# Reading the interface between a nanobody and a peptidase domain

A phenylalanine sits among acidic residues in a loop of the target, a peptidase S24/S26A/S26B/S26C domain-containing protein from Alphaproteobacteria. The binder, a nanobody, starts out with its CDR1 and CDR2 loops against this residue, while CDR3 meets neighbouring glutamates. All structures and binding outcomes here are computed, and none has been tested by experiment.

Target sequence: MNMTIINLGQITAGFPSPAADHEHNRLDLLQKLVKKPASTFVFEVQGVSMIQAGIMPGAWLVVDRSITPRNGHTVVAVVNSEFTVKRFGYQDGHPALFSANKKYAPILFKEFDELEIWGVATYCINPLV

Starting nanobody: QVQLVESGGGLVQPGGSLRLSCAASGFTIDFKILSWVRQAPGEGFEWVSSISYSSSTRDGDSAKGRFTTSRDDAKNTLYLQMSNLQPEDTGVYYCATGGRKLLFSGRASWGQGTQVTVSS

The two are predicted to dock like this:
């Protein structure tokens, strides 16, 4: 069963003509968000460490385990057996996990500290109500 | 799929040298700690060495002074250069993700191993 979701165009411009556009303005949201279903997972975010990157408590985070992490990516990492959502990067040549919240310091990893990047976040779906 | 494949093992005379390779696929090794572990016949696993993401190494007692661990992140490959090999070095050599403490946690990925035999 497919739900019909109508794309009405840009919010700051007039809407497209309903008669011409309705036949071609259907959106399969799941297909847009999930390009590789076998490697894609969803987490519900808890906490506020990424709030200044627009990732709110209660958001759904779409995560793809097939993507190689790169500097600047938002990731789900495993640190001391706990999942955490951070921005992956480097500080002074060492791997580091950065928060997007001024109240939280970066998590720095010494030479032989374990850092496991579980997957790379591709979308964040924040609840607004 | 995460996979590690060791190669370079074989038969060598006492005092000889071998270079083992561990090719990784399905993930990049760029920021990971990697280890070599060995198992002699009839014995448990012995940690040989670990290498950090910056190529700093920690060696087990059996490896000090004789084995050099290195990595080539561009080739996604871990190496173990073994020298002055002795019969007690005989065993199956494995590479694994993680440092010494992670090796048996269920979160480490292990290769299938390569046989090293030191015999006259």

Numbering is sequential along each chain rather than by an antibody scheme. Every change is made in the binder, on the best design so far.

## Trial 1: Tyr53 to Arg, Leu102 to Tyr

Problem: How do these changes in CDR2 and CDR3 compare with the start?

Solution: The variant scores about level, so the starting design stays. Arg53 trades tyrosine's contacts with target His94 and Pro95 for hydrogen bonds to the backbone of Lys110, Glu111 and Asp113. Tyr102 still touches target Glu114 and adds a hydrogen bond to Glu116. Gains and losses may cancel.

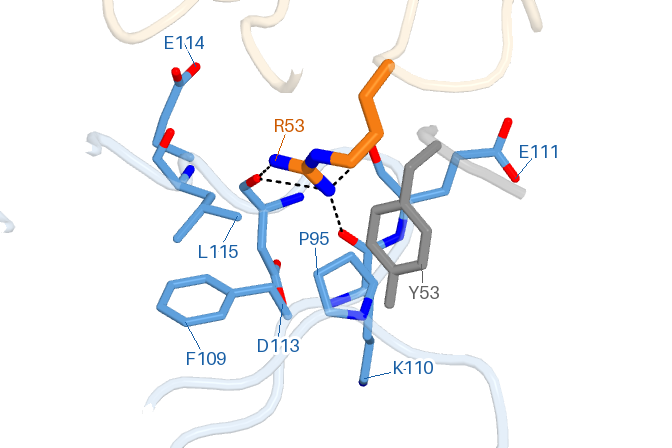
Tyr53 to Arg near target Pro95, Lys110, Glu111 and Asp113, with the old side chain gray, the new one orange and the target blue. These views use one predicted model apiece and draw its polar contacts as dashes; the text follows the consensus of the predictions, so the two can differ.

## Trial 2: Thr28 to Val

Problem: What follows when a methyl replaces a hydroxyl in CDR1?

Solution: It scores far above the start, and Val28 is carried forward. Threonine rested on target Thr68; valine lies against Ser66 and Ile67 and forms a backbone-to-backbone hydrogen bond with Arg65. The binder's Phe27 also gains Arg65, and its Phe31 gains Pro95 and Phe109, although some contacts with Glu114 go. The nonpolar side chain probably lets the whole loop seat better.

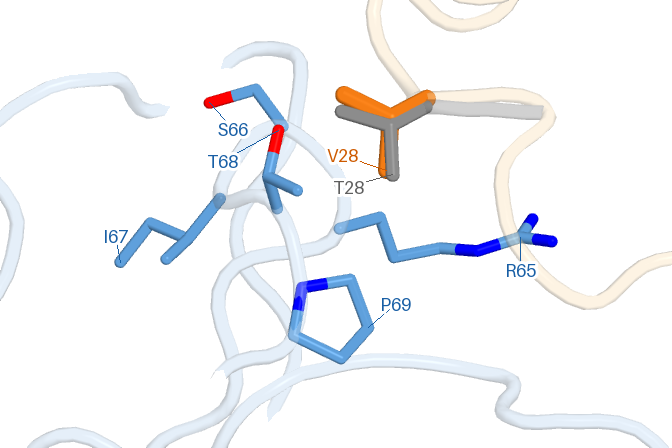
Thr28 to Val beside target Arg65, Ser66, Ile67 and Thr68, with the old binder overlaid on the new pose.

## Trial 3: Ser50 to Phe, Arg58 to Ile

Problem: How does a more hydrophobic CDR2 fare?

Solution: It scores below the Val28 design and is dropped. Both positions touch target Phe112 before and after, but the binder's Ser52 loses its hydrogen bond to Glu111. Added bulk may disturb that polar contact.

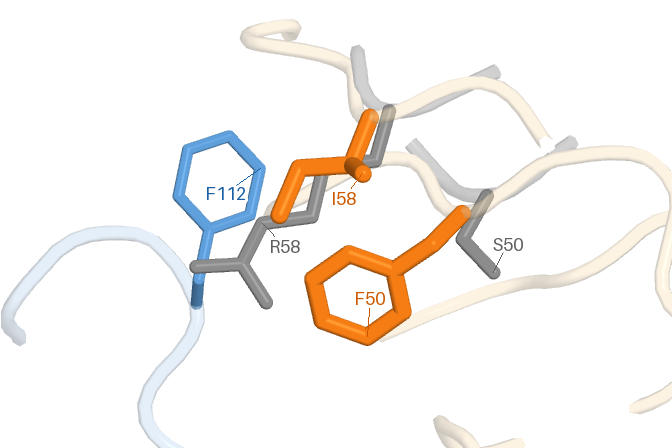
Ser50 to Phe and Arg58 to Ile around target Phe112.

## Trial 4: Gly26 to Ser, Tyr53 to Phe

Problem: What happens when CDR1 gains a hydroxyl and CDR2 loses one?

Solution: The pair scores below the best design so far. Ser26, like glycine, only grazes the target, while Phe53 keeps target Pro95 but exchanges Phe109 for His94, Lys110 and Glu111. The pose shifts, and the binder's Phe27 and Val28 lose their contacts with Arg65. Either change could be responsible.

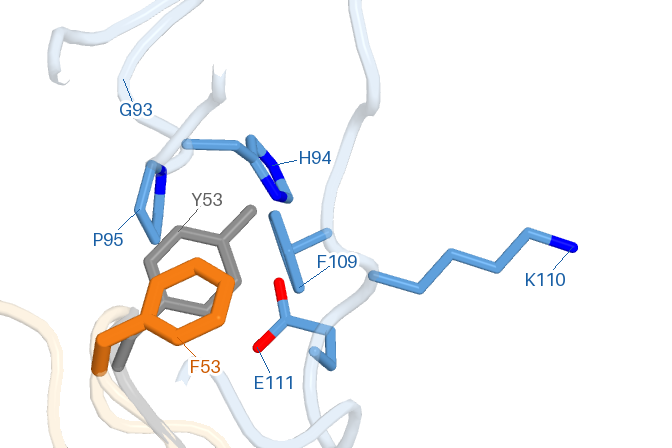
Tyr53 to Phe near target His94, Pro95 and Phe109, with the old binder overlaid on the new pose.

## Trial 5: Ile51 to Phe

Problem: What does an aromatic ring do at this CDR2 position?

Solution: The design scores far below the best so far, and no reliable pose emerges. Ile51 hardly reaches target Phe112, so its contacts do not explain this. The position usually faces a nanobody's core, where a ring might distort CDR2.

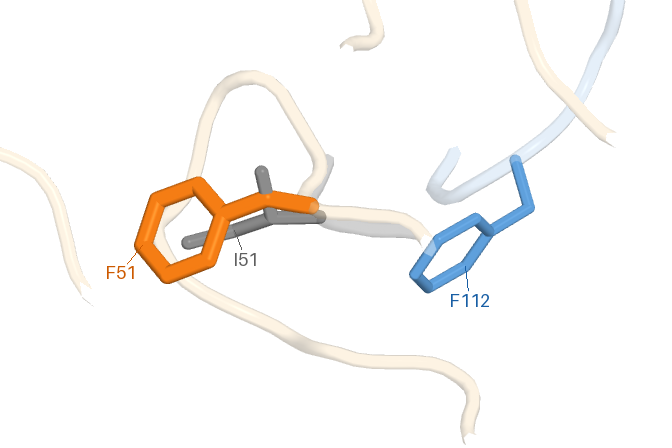
Ile51 to Phe near target Phe112, with the variant placed on the earlier pose.

## Trial 6: Phe27 to Glu

Problem: How does an acid compare with a ring in CDR1?

Solution: Glutamate scores far below phenylalanine. The ring lay against target Arg65, whereas the acid only brushes it and forms no salt bridge. The binder shifts and loses Val28's backbone bond, suggesting that the ring helps position CDR1.

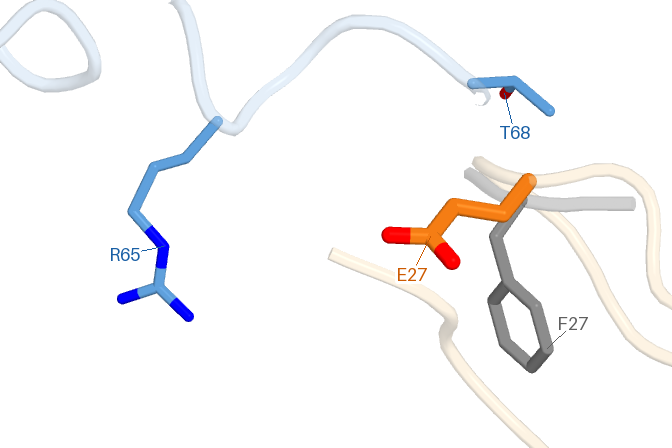
Phe27 to Glu near target Arg65 and Thr68, with the old binder overlaid on the new pose.

## Trial 7: Gly26 to Asn

Problem: What comes of adding an amide side chain to CDR1?

Solution: It scores about the same as the best design so far and is not kept. Asn26 reaches target Ala38, a contact glycine lacked. Losses elsewhere, including the hydrogen bond from the binder's Ser52 to Glu111, may offset it.

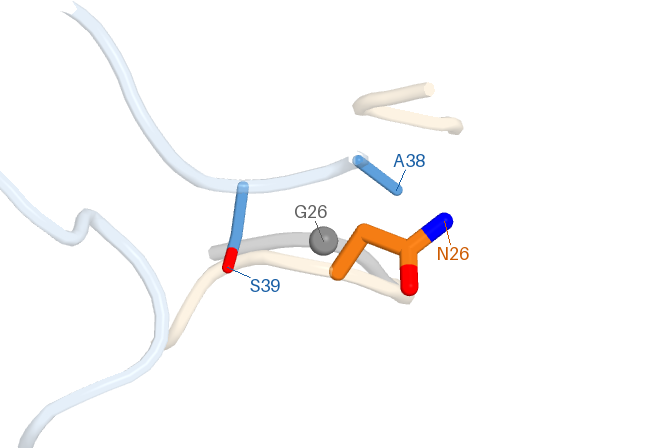
Gly26 to Asn beside target Ala38 and Ser39.

## Trial 8: Phe27 to Asp

Problem: How does the shorter acid fare at position 27?

Solution: Aspartate scores below phenylalanine. It leaves target Arg65 and merely skims Thr68 and Pro69, while the pose moves and Val28's backbone bond breaks. Opposite charge appears a poor substitute for a broad ring against this arginine.

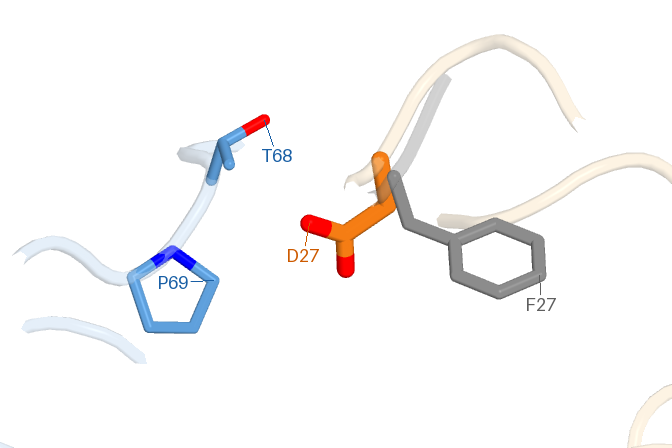
Phe27 to Asp near target Thr68 and Pro69, with the old binder overlaid on the new pose.

## Trial 9: Phe27 to Ser, Ile33 to Thr

Problem: What is the effect of two small polar residues in CDR1?

Solution: Together they score far below the best design so far. Thr33 keeps isoleucine's contact with target Phe112, but Ser27 finds no lasting partner, and Val28 again loses its bond to Arg65. The pattern points toward the missing ring, though Thr33 may contribute.

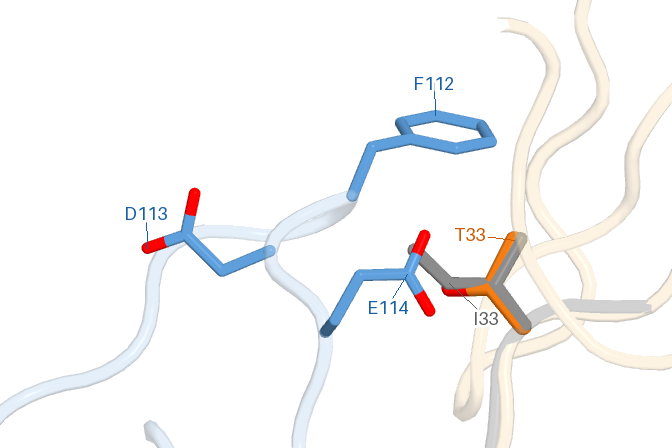
Ile33 to Thr near target Phe112, Asp113 and Glu114, with the old binder overlaid on the new pose.

## Trial 10: Asp30 to Val, Tyr53 to Asp

Problem: What if CDR1 loses an acid and CDR2 gains one?

Solution: This variant scores far below the best design so far and has no dependable pose. Asp30 was only lightly in contact, while Tyr53 lay on target Pro95 and Phe109. Replacing that ring with an acid near target Glu111 is a plausible cause, but the changes are not separated.

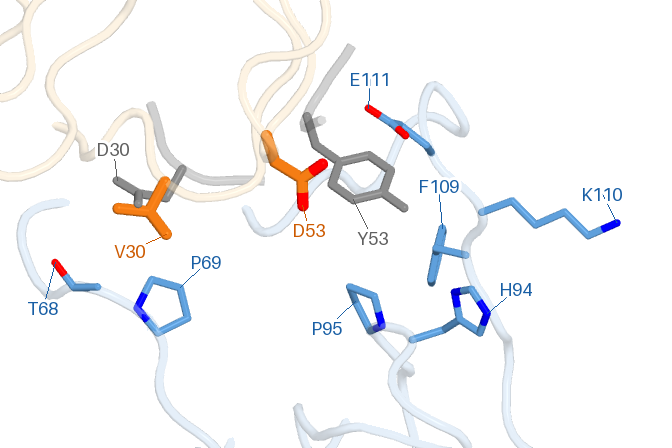
Asp30 to Val and Tyr53 to Asp, with target Thr68, Pro69, Pro95, Phe109 and Glu111.

## Trial 11: Arg107 to Phe

Problem: How does exchanging a charge for a ring in CDR3 turn out?

Solution: Phenylalanine scores above arginine and joins Val28 in the best design so far. Arg107 touched target Phe83 and hydrogen-bonded to the backbone of Ser81. Phe107 gives up that bond but covers Val78, Ser81 and Phe83, a largely nonpolar patch that probably suits it better.

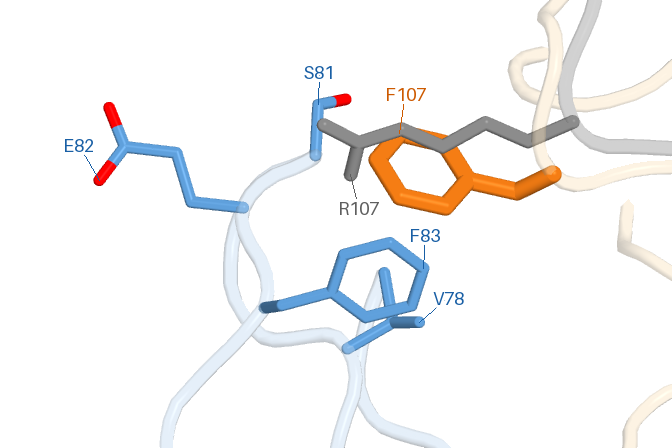
Arg107 to Phe beside target Val78, Ser81 and Phe83.

## Trial 12: Phe31 to Leu

Problem: What does a smaller hydrophobic residue do in mid-CDR1?

Solution: Leucine scores below phenylalanine, so Phe31 stays. It retains target Pro69, Phe88 and Phe109 but loses Pro95 and Ile117, including the backbone hydrogen bond to Ile117. It seems too small to fill this hydrophobic pocket.

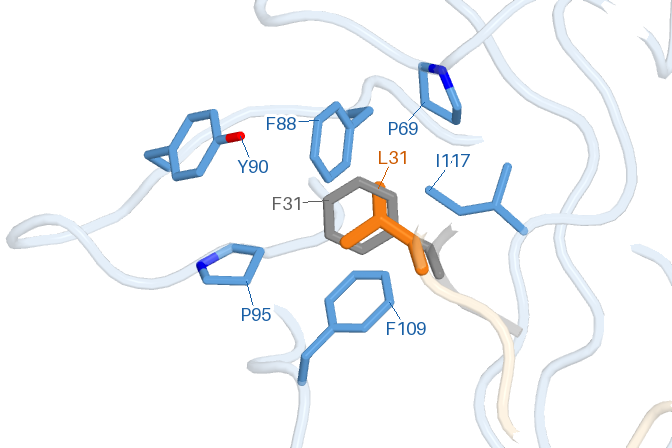
Phe31 to Leu among target Pro69, Phe88, Pro95, Phe109 and Ile117.

## Trial 13: Phe27 to Tyr, Ser56 to Gln

Problem: How do slightly larger residues fare in CDR1 and CDR2?

Solution: The result scores below the best design so far. Tyr27 still meets target Arg65, and Gln56 adds Glu111 to serine's contact with Phe112. However, the binder's Phe31 loses its backbone bond to Ile117, a possible cause that cannot be assigned to either change.

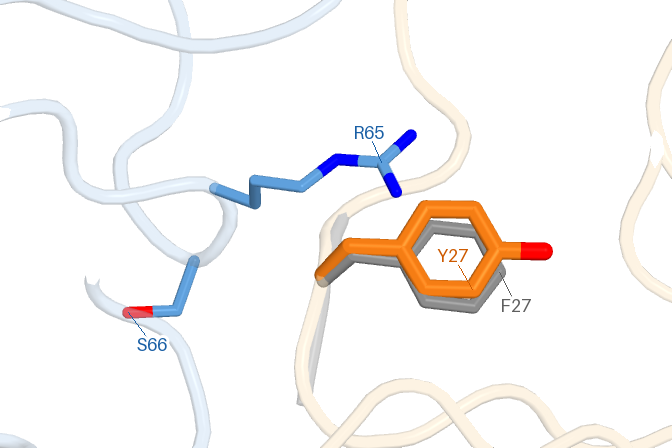
Phe27 to Tyr beside target Arg65 and Ser66.

## Trial 14: Ile33 to Asn, Arg58 to Tyr

Problem: What follows from an amide in CDR1 and a ring in CDR2?

Solution: The pair scores on a par with the best design so far, which stays. Asn33 exchanges packing on target Phe112 for a hydrogen bond to the backbone of Asp113, while Tyr58 touches Phe112 as arginine did. The trade looks roughly even.

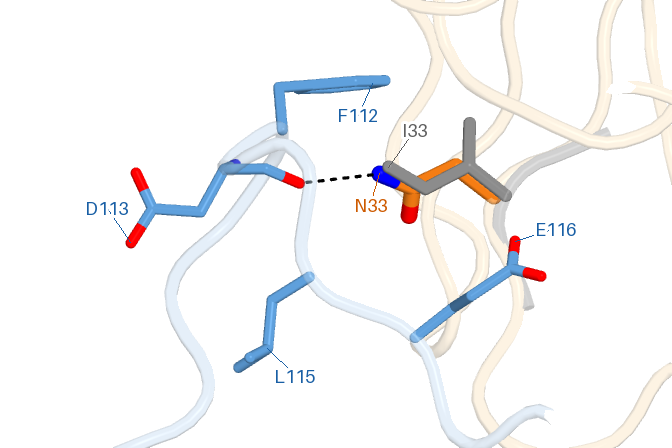
Ile33 to Asn near target Phe112 and Asp113.

## Trial 15: Gly26 to Tyr, Ile33 to Asn

Problem: How does the same amide fare alongside a tyrosine at position 26?

Solution: This combination scores above the best design so far, and both changes are kept. Tyr26 rests on target Ala38, which glycine did not reach, and Asn33 again leaves Phe112 to bond with the Asp113 backbone. Each contact has appeared in a level result, so the gain may reflect the larger ring or the pairing; neither change is tested alone.

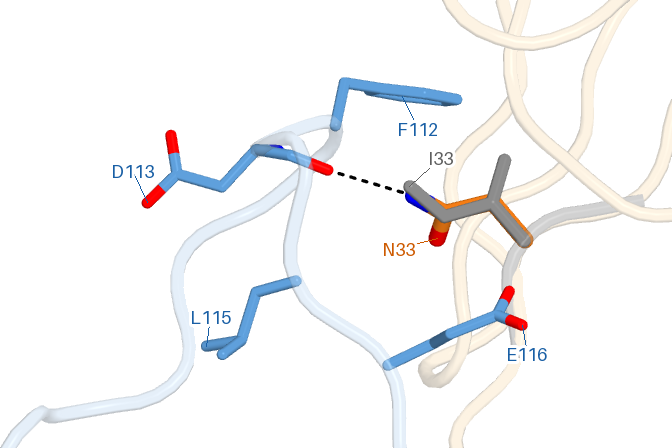
Ile33 to Asn with target Phe112, Asp113, Leu115 and Glu116.

## Trial 16: Phe107 to Leu

Problem: How does leucine compare with the ring in CDR3?

Solution: It scores about even, and Phe107 remains. Leucine keeps target Ser81 and Phe83 but misses Val78, suggesting that nonpolar character matters more here than aromaticity.

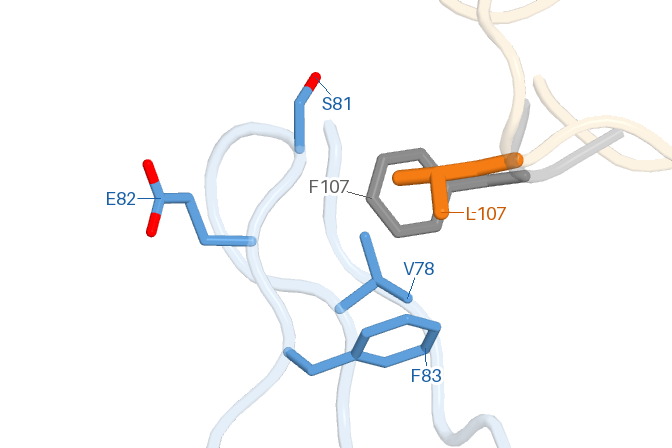
Phe107 to Leu beside target Val78, Ser81 and Phe83.

## What this target wants from a binder

The best design overall comes from trial 15 and carries Tyr26, Val28, Asn33 and Phe107. It scores far above the start, with a confidently predicted interface.

Final nanobody: QVQLVESGGGLVQPGGSLRLSCAASYFVIDFKNLSWVRQAPGEGFEWVSSISYSSSTRDGDSAKGRFTTSRDDAKNTLYLQMSNLQPEDTGVYYCATGGRKLLFSGFASWGQGTQVTVSS

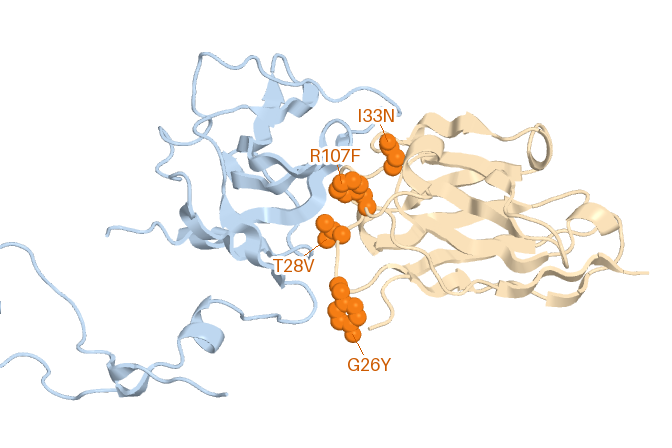
The final complex, with the target pale blue, the binder pale orange and the changed side chains as orange spheres.

The predictions favor a binder anchored through CDR1: Phe27 against target Arg65, a nonpolar Val28 along Ser66 and Ile67, and Phe31 filling the pocket formed by Pro69, Phe88, Pro95, Phe109 and Ile117. Backbone hydrogen bonds to target Arg65 and Ile117 accompany this arrangement. Tyr26 and Asn33 are favored as a pair.

In CDR2, the favored design keeps Tyr53 on target Pro95 and Phe109, with small polar Ser52 and Ser54 bonding to Glu111. In CDR3, position 107 suits phenylalanine or leucine against target Phe83.

The predictions argue against acids at binder position 27, a ring at 51 and a smaller side chain at 31. With less certainty, because they come paired with other changes, they also disfavor serine at 27, an acid at 53 and extra hydrophobic bulk around target Phe112.